# Designing a nanobody against a Leptospira MaoC-like protein

Target, the MaoC-like protein: MKENDAFEEEVIFSQEDVRKYADMSGDYNPIHFDSEYTKKTIFKFPIMHGLIGASAFSRILGTIFPGEGTIYRKQSLNFIQPMFVEQKYKVILKIMEIDSIKGSARIETKIINLEGSVVLSGEAIVYNEKFKFG

Starting nanobody: QVQLQESGGGLVQAGGSLRLSCAASGSLSSINVFGWYRQAPGKLRELVAAILNPTTTNYADSVKGRFTISRDNAKNTVYLQMNSLKAEDTAVYYCNANTLSWFDGEEYWGQGTQVTVSS

Predicted structure:
């Protein structure tokens, strides 16, 4: 793997994913569930917990790109637009910098909607043996 | 800047139908959600219907089954099909569009179109 290598994947989240996250985290904020509540907001619809979108970065880093053996050190996140269930998004990871001595990489992590607008941005710093010497 | 222009309002007998249109112009690439609101004299403006995409819509309980919101992205137009109209549907109807952002979303409104339902 080398600098400027990139990975992208389409994702769709479900209301069941939202329910599972709330059950695990305790975050039952009505903004994520209650249609009558959200009709009174500029969103007009329930929105996803922002960290559910970010969970796609963790999955891809740990299972695909760079994959097995990846250890998270840091993740920054900017929540730019709400995400909605049953909508297509594109998750994009790009290797910005490799430290081949330490086996670490700085990876740009973002999600865009189908119109091309960024909805979630940030950066991961990860370890994997795949980054060492090469 | 986005501009919204409603059309299709007017006088109609109870039980009748009207189709409202909202033509959007300007910098449209960032618009995520459209809605129709209505305001009767002396009442607060209320959401009637909203559309995110063709399969994701939301309606006020008072209009479910009678009104249908739809969107034609090629024409940059949003529609409200209003069937089985009742006197209580009499109001000024406003088109609304939002750019969605956690903190700095922009909201646009049309000037409104009068719908009057006679009994």
């Amino acid at each position: 793997m080398k600098e400027n290598d990139a990975f992208e994947e389409e994702v769709i989240f479900s209301q069941e994913d939202v329910r599972k996250y709330a059950d695990m985290s305790g975050d039952y904020n009505p903004i994520h569930f209650d249609s009558e509540y959200t009709k009174k907001t500029i969103f007009k619809f329930p929105i996803m917990h922002g960290l559910i979108g970010a969970s796609a970065f963790s999955r891809i880093l740990g299972t695909i790109f760079p994959g097995e053996g990846t250890i998270y050190r840091k993740q920054s996140l900017n929540f730019i637009q709400p995400m909605f269930v049953e909508q297509k998004y594109k998750v994009i990871l790009k290797i910005m910098e490799i430290d081949s001595i330490k086996g670490s990489a700085r990876i740009e992590t973002k999600i865009i909607n189908l119109e091309g607008s960024v909805v979630l941005s940030g950066e991961a710093i990860v370890y994997n043996e795949k980054f060492k010497f090469g | 800047q986005v501009q919204l222009q409603e059309s299709g309002g007017g006088l109609v007998q109870a039980g009748g139908s009207l189709r409202l249109s909202c033509a959007a112009s300007g910098s449209l690439s960032s618009i995520n959600v459209f809605g129709w609101y209505r305001q009767a004299p002396g009442k607060l403006r209320e959401l009637v219907a909203a559309i995110l995409n063709p399969t994701t819509t939301n309606y006020a309980d008072s209009v479910k089954g009678r009104f249908t919101i739809s969107r034609d992205n090629a024409k940059n137009t949003v529609y409200l099909q209003m069937n089985s109209l009742k006197a209580e549907d009499t109001a000024v109807y406003y088109c609304n569009a939002n750019t969605l952002s956690w903190f700095d979303g922009e909201e646009y409104w049309g000037q409104g179109t009068q719908v009057t339902v006679s009994s």

The site consists mostly of loops. Target Lys44 is surrounded by nanobody Val33, Tyr37, Leu47 and Ala50, and hydrogen-bonds to nanobody Asn96 and Asn98. The binder's CDR2 loop covers target Phe45, while Trp102 in its CDR3 lies along target Phe79 to Pro82.

All structures and outcomes here are computed, not measured. Numbering is sequential along each chain, not an antibody scheme, and residues are the binder's unless marked as the target's.

## Trial 1: Asn58Ile, Trp102Phe

Problem: If Asn58Ile and Trp102Phe were adopted, would they be worth keeping?

Solution: Not especially; predicted binding barely changes. In CDR2, Ile58 replaces a hydrogen bond to the backbone of target Lys44 with packing. Phe102 keeps the tryptophan's partners and adds target Phe43. Gains and losses may cancel, and the starting design remains the baseline.

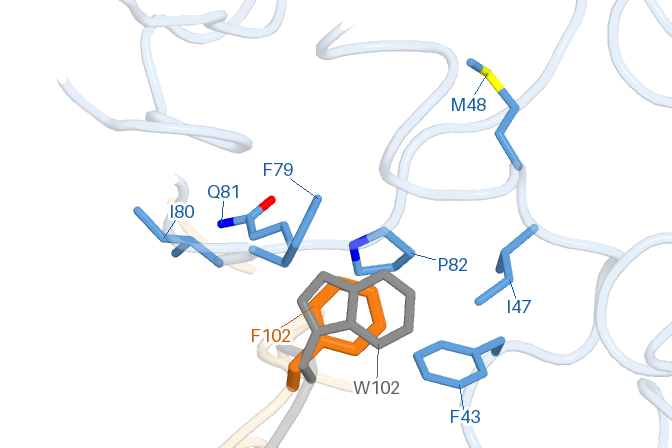
Trp102Phe, old side chain gray and new orange, with target residues including Phe43, Ile47 and Phe79 in blue. The close-ups each come from a single predicted structure, whose polar contacts are dashed; the text follows the consensus of the predictions, so the two can differ.

## Trial 2: Asn58Glu, Ser101Asn, Glu106Arg

Problem: Were the binder to carry Asn58Glu, Ser101Asn and Glu106Arg, how would it fare?

Solution: It is predicted to match the baseline, which stays. Glu58 hydrogen-bonds to target Ser35 instead of the target Lys44 backbone, perhaps an even trade. In CDR3, position 101 stays marginal and position 106 has no lasting contact.

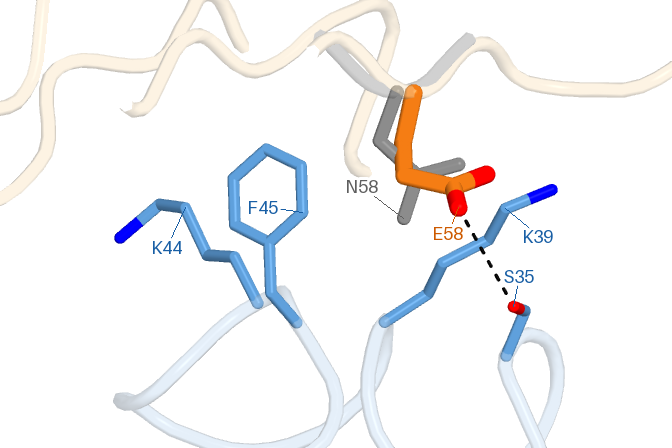
Asn58Glu with target Ser35, Lys39, Lys44 and Phe45.

## Trial 3: Asn53Phe, Thr57Ile

Problem: Do Asn53Phe and Thr57Ile, both in CDR2, hurt or help binding?

Solution: Neither, by prediction, so they are dropped. The phenyl ring cannot keep the asparagine's hydrogen bond to target Gln87, suggesting that bond is dispensable. Position 57 only grazes target Phe45 either way.

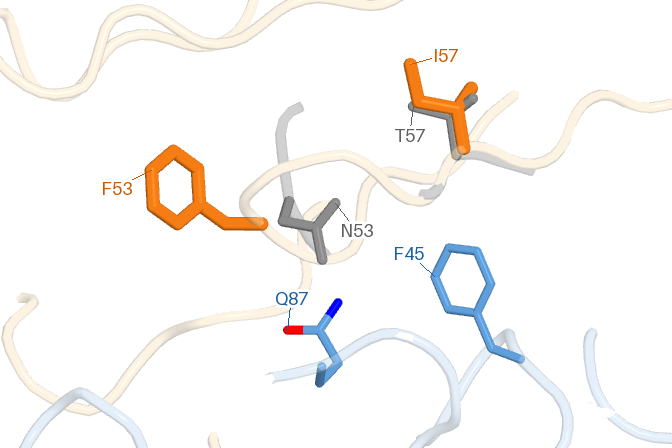
Asn53Phe and Thr57Ile with target Phe45 and Gln87.

## Trial 4: Ala50Asp, Asn98Tyr

Problem: Would the variant with Ala50Asp and Asn98Tyr outcompete the baseline?

Solution: No, it is predicted to lose and is discarded. Its placement on the target is too uncertain to read contacts from. Both original residues touch target Lys44, so crowding there is possible, but this is conjecture.

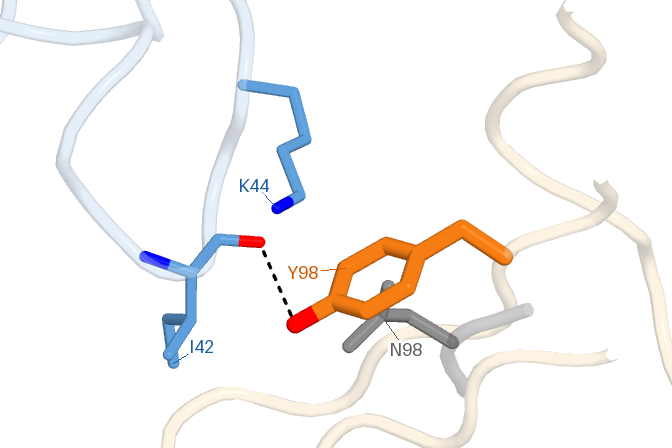
Asn98Tyr with target Ile42 and Lys44.

## Trial 5: Asn32Asp, Trp102Tyr

Problem: Would Asn32Asp and Trp102Tyr be worth keeping?

Solution: Yes, predicted binding improves, and this becomes the baseline. Tyr102 exchanges target Ile47 for target Phe43 and retains the backbone hydrogen bond with target Ile80. Asn98 gains a bond to the target Ile42 backbone. The smaller ring may seat CDR3 better, though Asp32 in CDR1 could contribute despite having no steady contact.

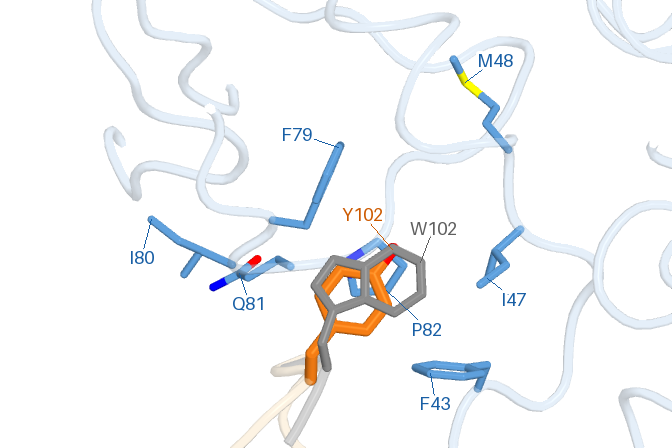
Trp102Tyr with target Phe43, Ile47 and Phe79 to Pro82.

## Trial 6: Tyr59Gln, Asn96Glu, Leu100Tyr

Problem: How would a binder carrying Tyr59Gln, Asn96Glu and Leu100Tyr fare?

Solution: Worse than the baseline, by prediction, so none is kept. Gln59 preserves a backbone bond to target Lys39, Glu96 forms a salt bridge with target Lys44, and Tyr100 bonds to the backbone of target Ile42 and Phe43. However, Asn98 loses its bonds to target Ile42 and Lys44. Burying the new polar groups may cost more than their bonds repay.

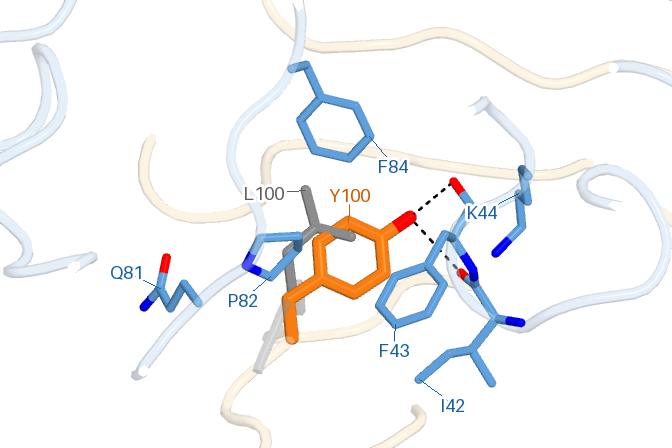
Leu100Tyr with target Ile42, Phe43, Pro82 and Phe84.

## Trial 7: Pro54Ser, Ser101Asn, Glu106Arg

Problem: Do Pro54Ser, Ser101Asn and Glu106Arg hurt or help?

Solution: They help predicted binding and join the baseline. Contacts explain little: none of these residues engages the target firmly, and Leu100 takes over from Asn98 in packing against target Ile42. The latter two substitutions appear in the neutral trial 2, but other differences prevent crediting Ser54 alone.

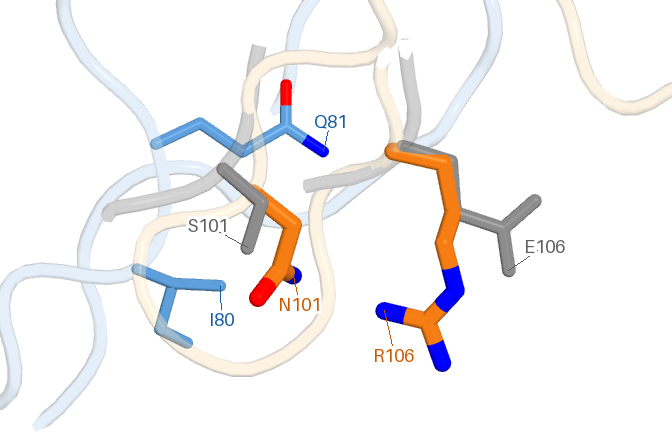
Ser101Asn and Glu106Arg with target Ile80 and Gln81.

## Trial 8: Ser30Gly, Val33Ile, Asn58Ala

Problem: Would a variant with Ser30Gly, Val33Ile and Asn58Ala outcompete the baseline?

Solution: No, it is expected to lose, and the baseline stands. In CDR1, Gly30 forfeits a hydrogen bond to target Glu115, and Ile33 touches target Phe43 instead of Phe45. Ala58 loses contact with target Lys39 and the target Lys44 backbone. Unlike isoleucine or glutamate there, it adds nothing in return, which may matter.

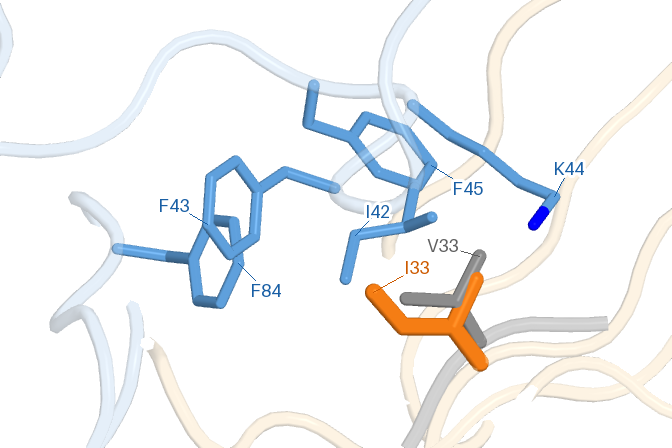
Val33Ile with target Ile42 to Phe45 and Phe84.

## Trial 9: Phe34Trp, Tyr102Gly

Problem: If adopted, would Phe34Trp and Tyr102Gly be worth keeping?

Solution: No, predicted binding declines sharply. Gly102 keeps the backbone bond to target Ile80 but has no ring to cover target Phe43 and Phe79 to Pro82. Neighbouring Phe103 reaches both target phenylalanines, apparently without compensating. Position 34 hardly meets the target, though its added bulk could disturb the nanobody itself.

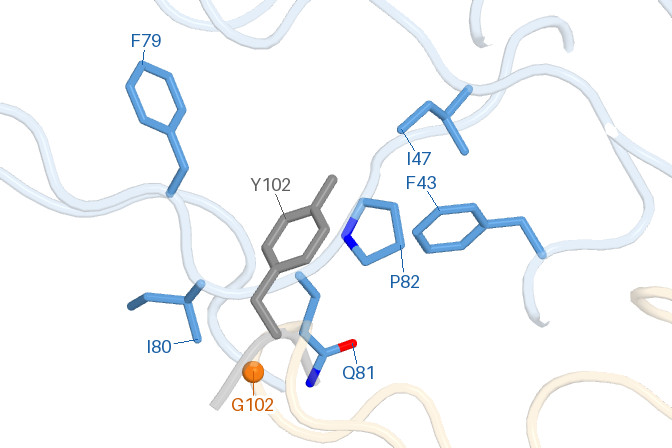
Tyr102Gly with target Phe43, Ile47 and Phe79 to Pro82.

## Trial 10: Ile31Val, Phe103Asp, Gly105Pro

Problem: Were the binder to carry Ile31Val, Phe103Asp and Gly105Pro, how would it fare?

Solution: Better, by prediction, making it the new baseline. Asp103 gives up contact with target Ile80, Pro105 brushes target Ile42, and Val31 stays off the interface. Elsewhere, Tyr37 hydrogen-bonds to target Lys44 and Glu107 settles against target Ile42. The benefit may be indirect, perhaps from proline stiffening CDR3.

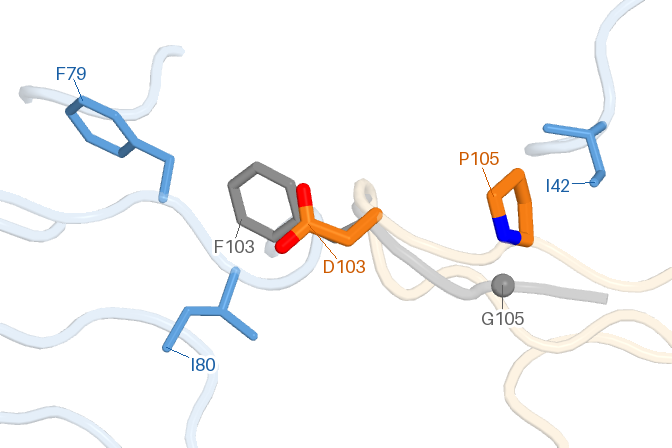
Phe103Asp and Gly105Pro with target Ile42, Phe79 and Ile80.

## Trial 11: Ile51Tyr, Asn53Tyr, Asn96Tyr

Problem: Do Ile51Tyr, Asn53Tyr and Asn96Tyr hurt or help?

Solution: They hurt predicted binding badly and are dropped. Tyr51 remains peripheral, and Tyr53 gains packing against target Phe84 and Gln87. Tyr96 touches target Lys44 without the former hydrogen bond, while framework Leu47 loses that lysine. A bulky ring plausibly disrupts its enclosure.

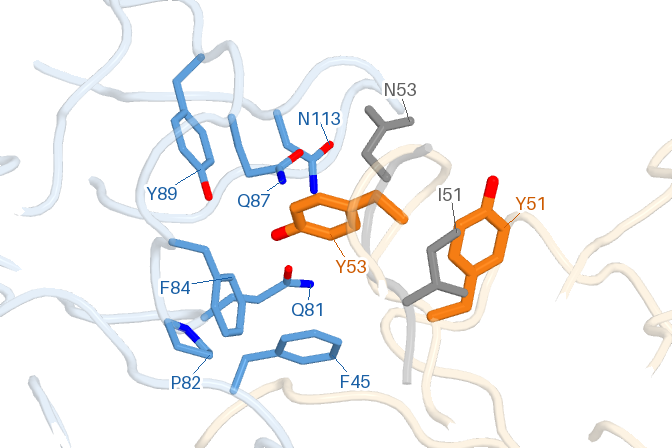
Asn53Tyr and Ile51Tyr with target residues including Phe45, Phe84 and Gln87.

## Trial 12: Asn98Ala, Asn101Tyr, Tyr102Phe

Problem: Would a variant with Asn98Ala, Asn101Tyr and Tyr102Phe outcompete the baseline?

Solution: Plausibly not; they are predicted to be evenly matched, so the baseline stays. Ala98 rests against target Ile42 instead of bonding to its backbone, Tyr101 lies on target Ile80 and Gln81, and Phe102 adds target Ile47. Target Lys44 trades its Tyr37 bond for a salt bridge with Glu107. These exchanges may offset one another.

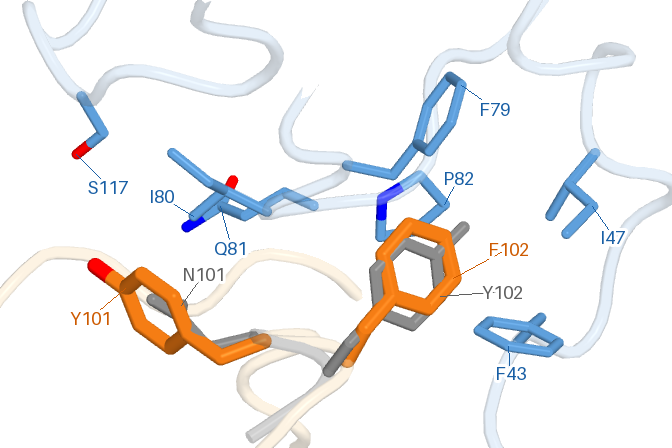
Tyr102Phe and Asn101Tyr with target Phe43, Ile47 and Phe79 to Pro82.

## Trial 13: Asp32Gln, Tyr102Phe

Problem: Would Asp32Gln and Tyr102Phe be worth keeping?

Solution: No, predicted binding declines. Phe102 preserves the tyrosine's contacts, and Gln32 gains hydrogen bonds to target Gln81 and the target Pro82 backbone. Yet Asn96 and Asn98 lose their bonds to target Lys44 and Ile42, respectively. The new CDR1 contacts may draw the binder away from that loop.

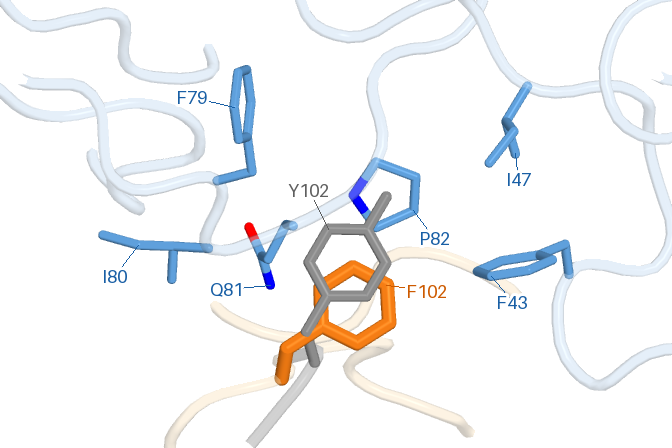
Tyr102Phe with target Phe43, Ile47 and Phe79 to Pro82.

## Trial 14: Ala50Met, Thr56Asn

Problem: How would a binder carrying Ala50Met and Thr56Asn fare?

Solution: Far worse than the baseline, by prediction, so both are dropped. Met50 still touches target Lys44 and Phe45, but Asn56 largely releases that phenylalanine. Target Lys44 loses its Tyr37 bond and Leu47 contact, though it gains Glu107, and target Lys39 loses its bond to the Tyr59 backbone. Methionine may wedge open a spot where alanine fits.

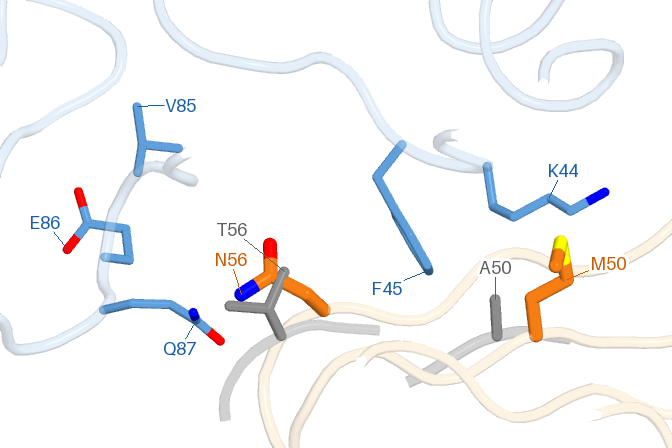
Ala50Met and Thr56Asn with target Lys44, Phe45 and Val85 to Gln87.

## Trial 15: Thr55Gly, Asn98Ala

Problem: Do Thr55Gly and Asn98Ala hurt or help?

Solution: They help predicted binding and are kept. Ala98 again replaces a hydrogen bond with nonpolar contact at target Ile42. Target Lys44 loses its Tyr37 bond but gains packing from Asn96 and a salt bridge with Glu107. Gly55 has no steady contact and may ease the CDR2 turn. Since Ala98 also appears in the neutral trial 12, credit remains uncertain.

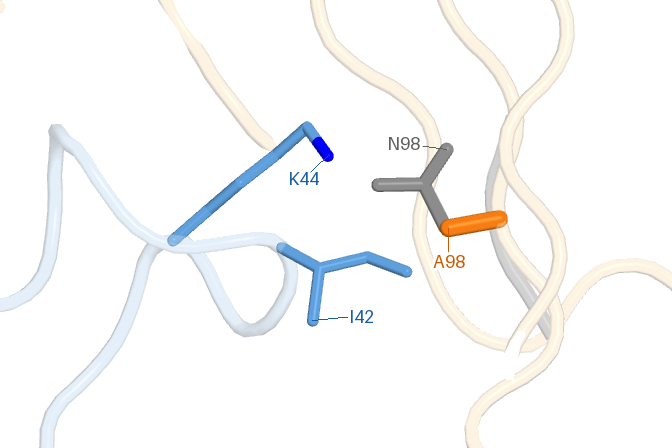
Asn98Ala with target Ile42 and Lys44.

## The resulting design

The best design comes from trial 15 and carries Ile31Val, Asn32Asp, Pro54Ser, Thr55Gly, Asn98Ala, Ser101Asn, Trp102Tyr, Phe103Asp, Gly105Pro and Glu106Arg. It is predicted to bind far better than the start, with a confidently modelled interface.

Final sequence: QVQLQESGGGLVQAGGSLRLSCAASGSLSSVDVFGWYRQAPGKLRELVAAILNSGTTNYADSVKGRFTISRDNAKNTVYLQMNSLKAEDTAVYYCNAATLNYDDPREYWGQGTQVTVSS

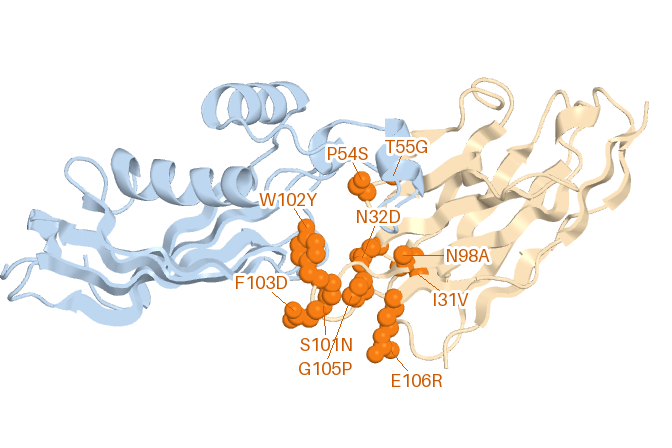
The final complex, target pale blue and binder pale orange, with substituted side chains as orange spheres.

## What this target wants

Substitutions come in groups throughout, so preferences at single positions are inferences. The predictions favor a snug enclosure for target Lys44: Val33, Tyr37 and Leu47 around it, a small Ala50, a hydrogen-bonding Asn96 and an acidic Glu107. Beside it, Leu52 and Asn58 cover target Phe45.

They also favor an aromatic ring at 102, tyrosine in the best design, against target Phe43 and Phe79 to Pro82, with a backbone bond to target Ile80. Nonpolar Ala98 and Leu100 suit target Ile42, while polar Ser54 and Asn101 bond to target Gln87 and Gln81, respectively.

The predictions disfavor larger or charged residues at 50 and 96, a bulky ring at 98, and removing the ring at 102. Extra contacts elsewhere seem not to pay when they loosen the hold on target Lys44.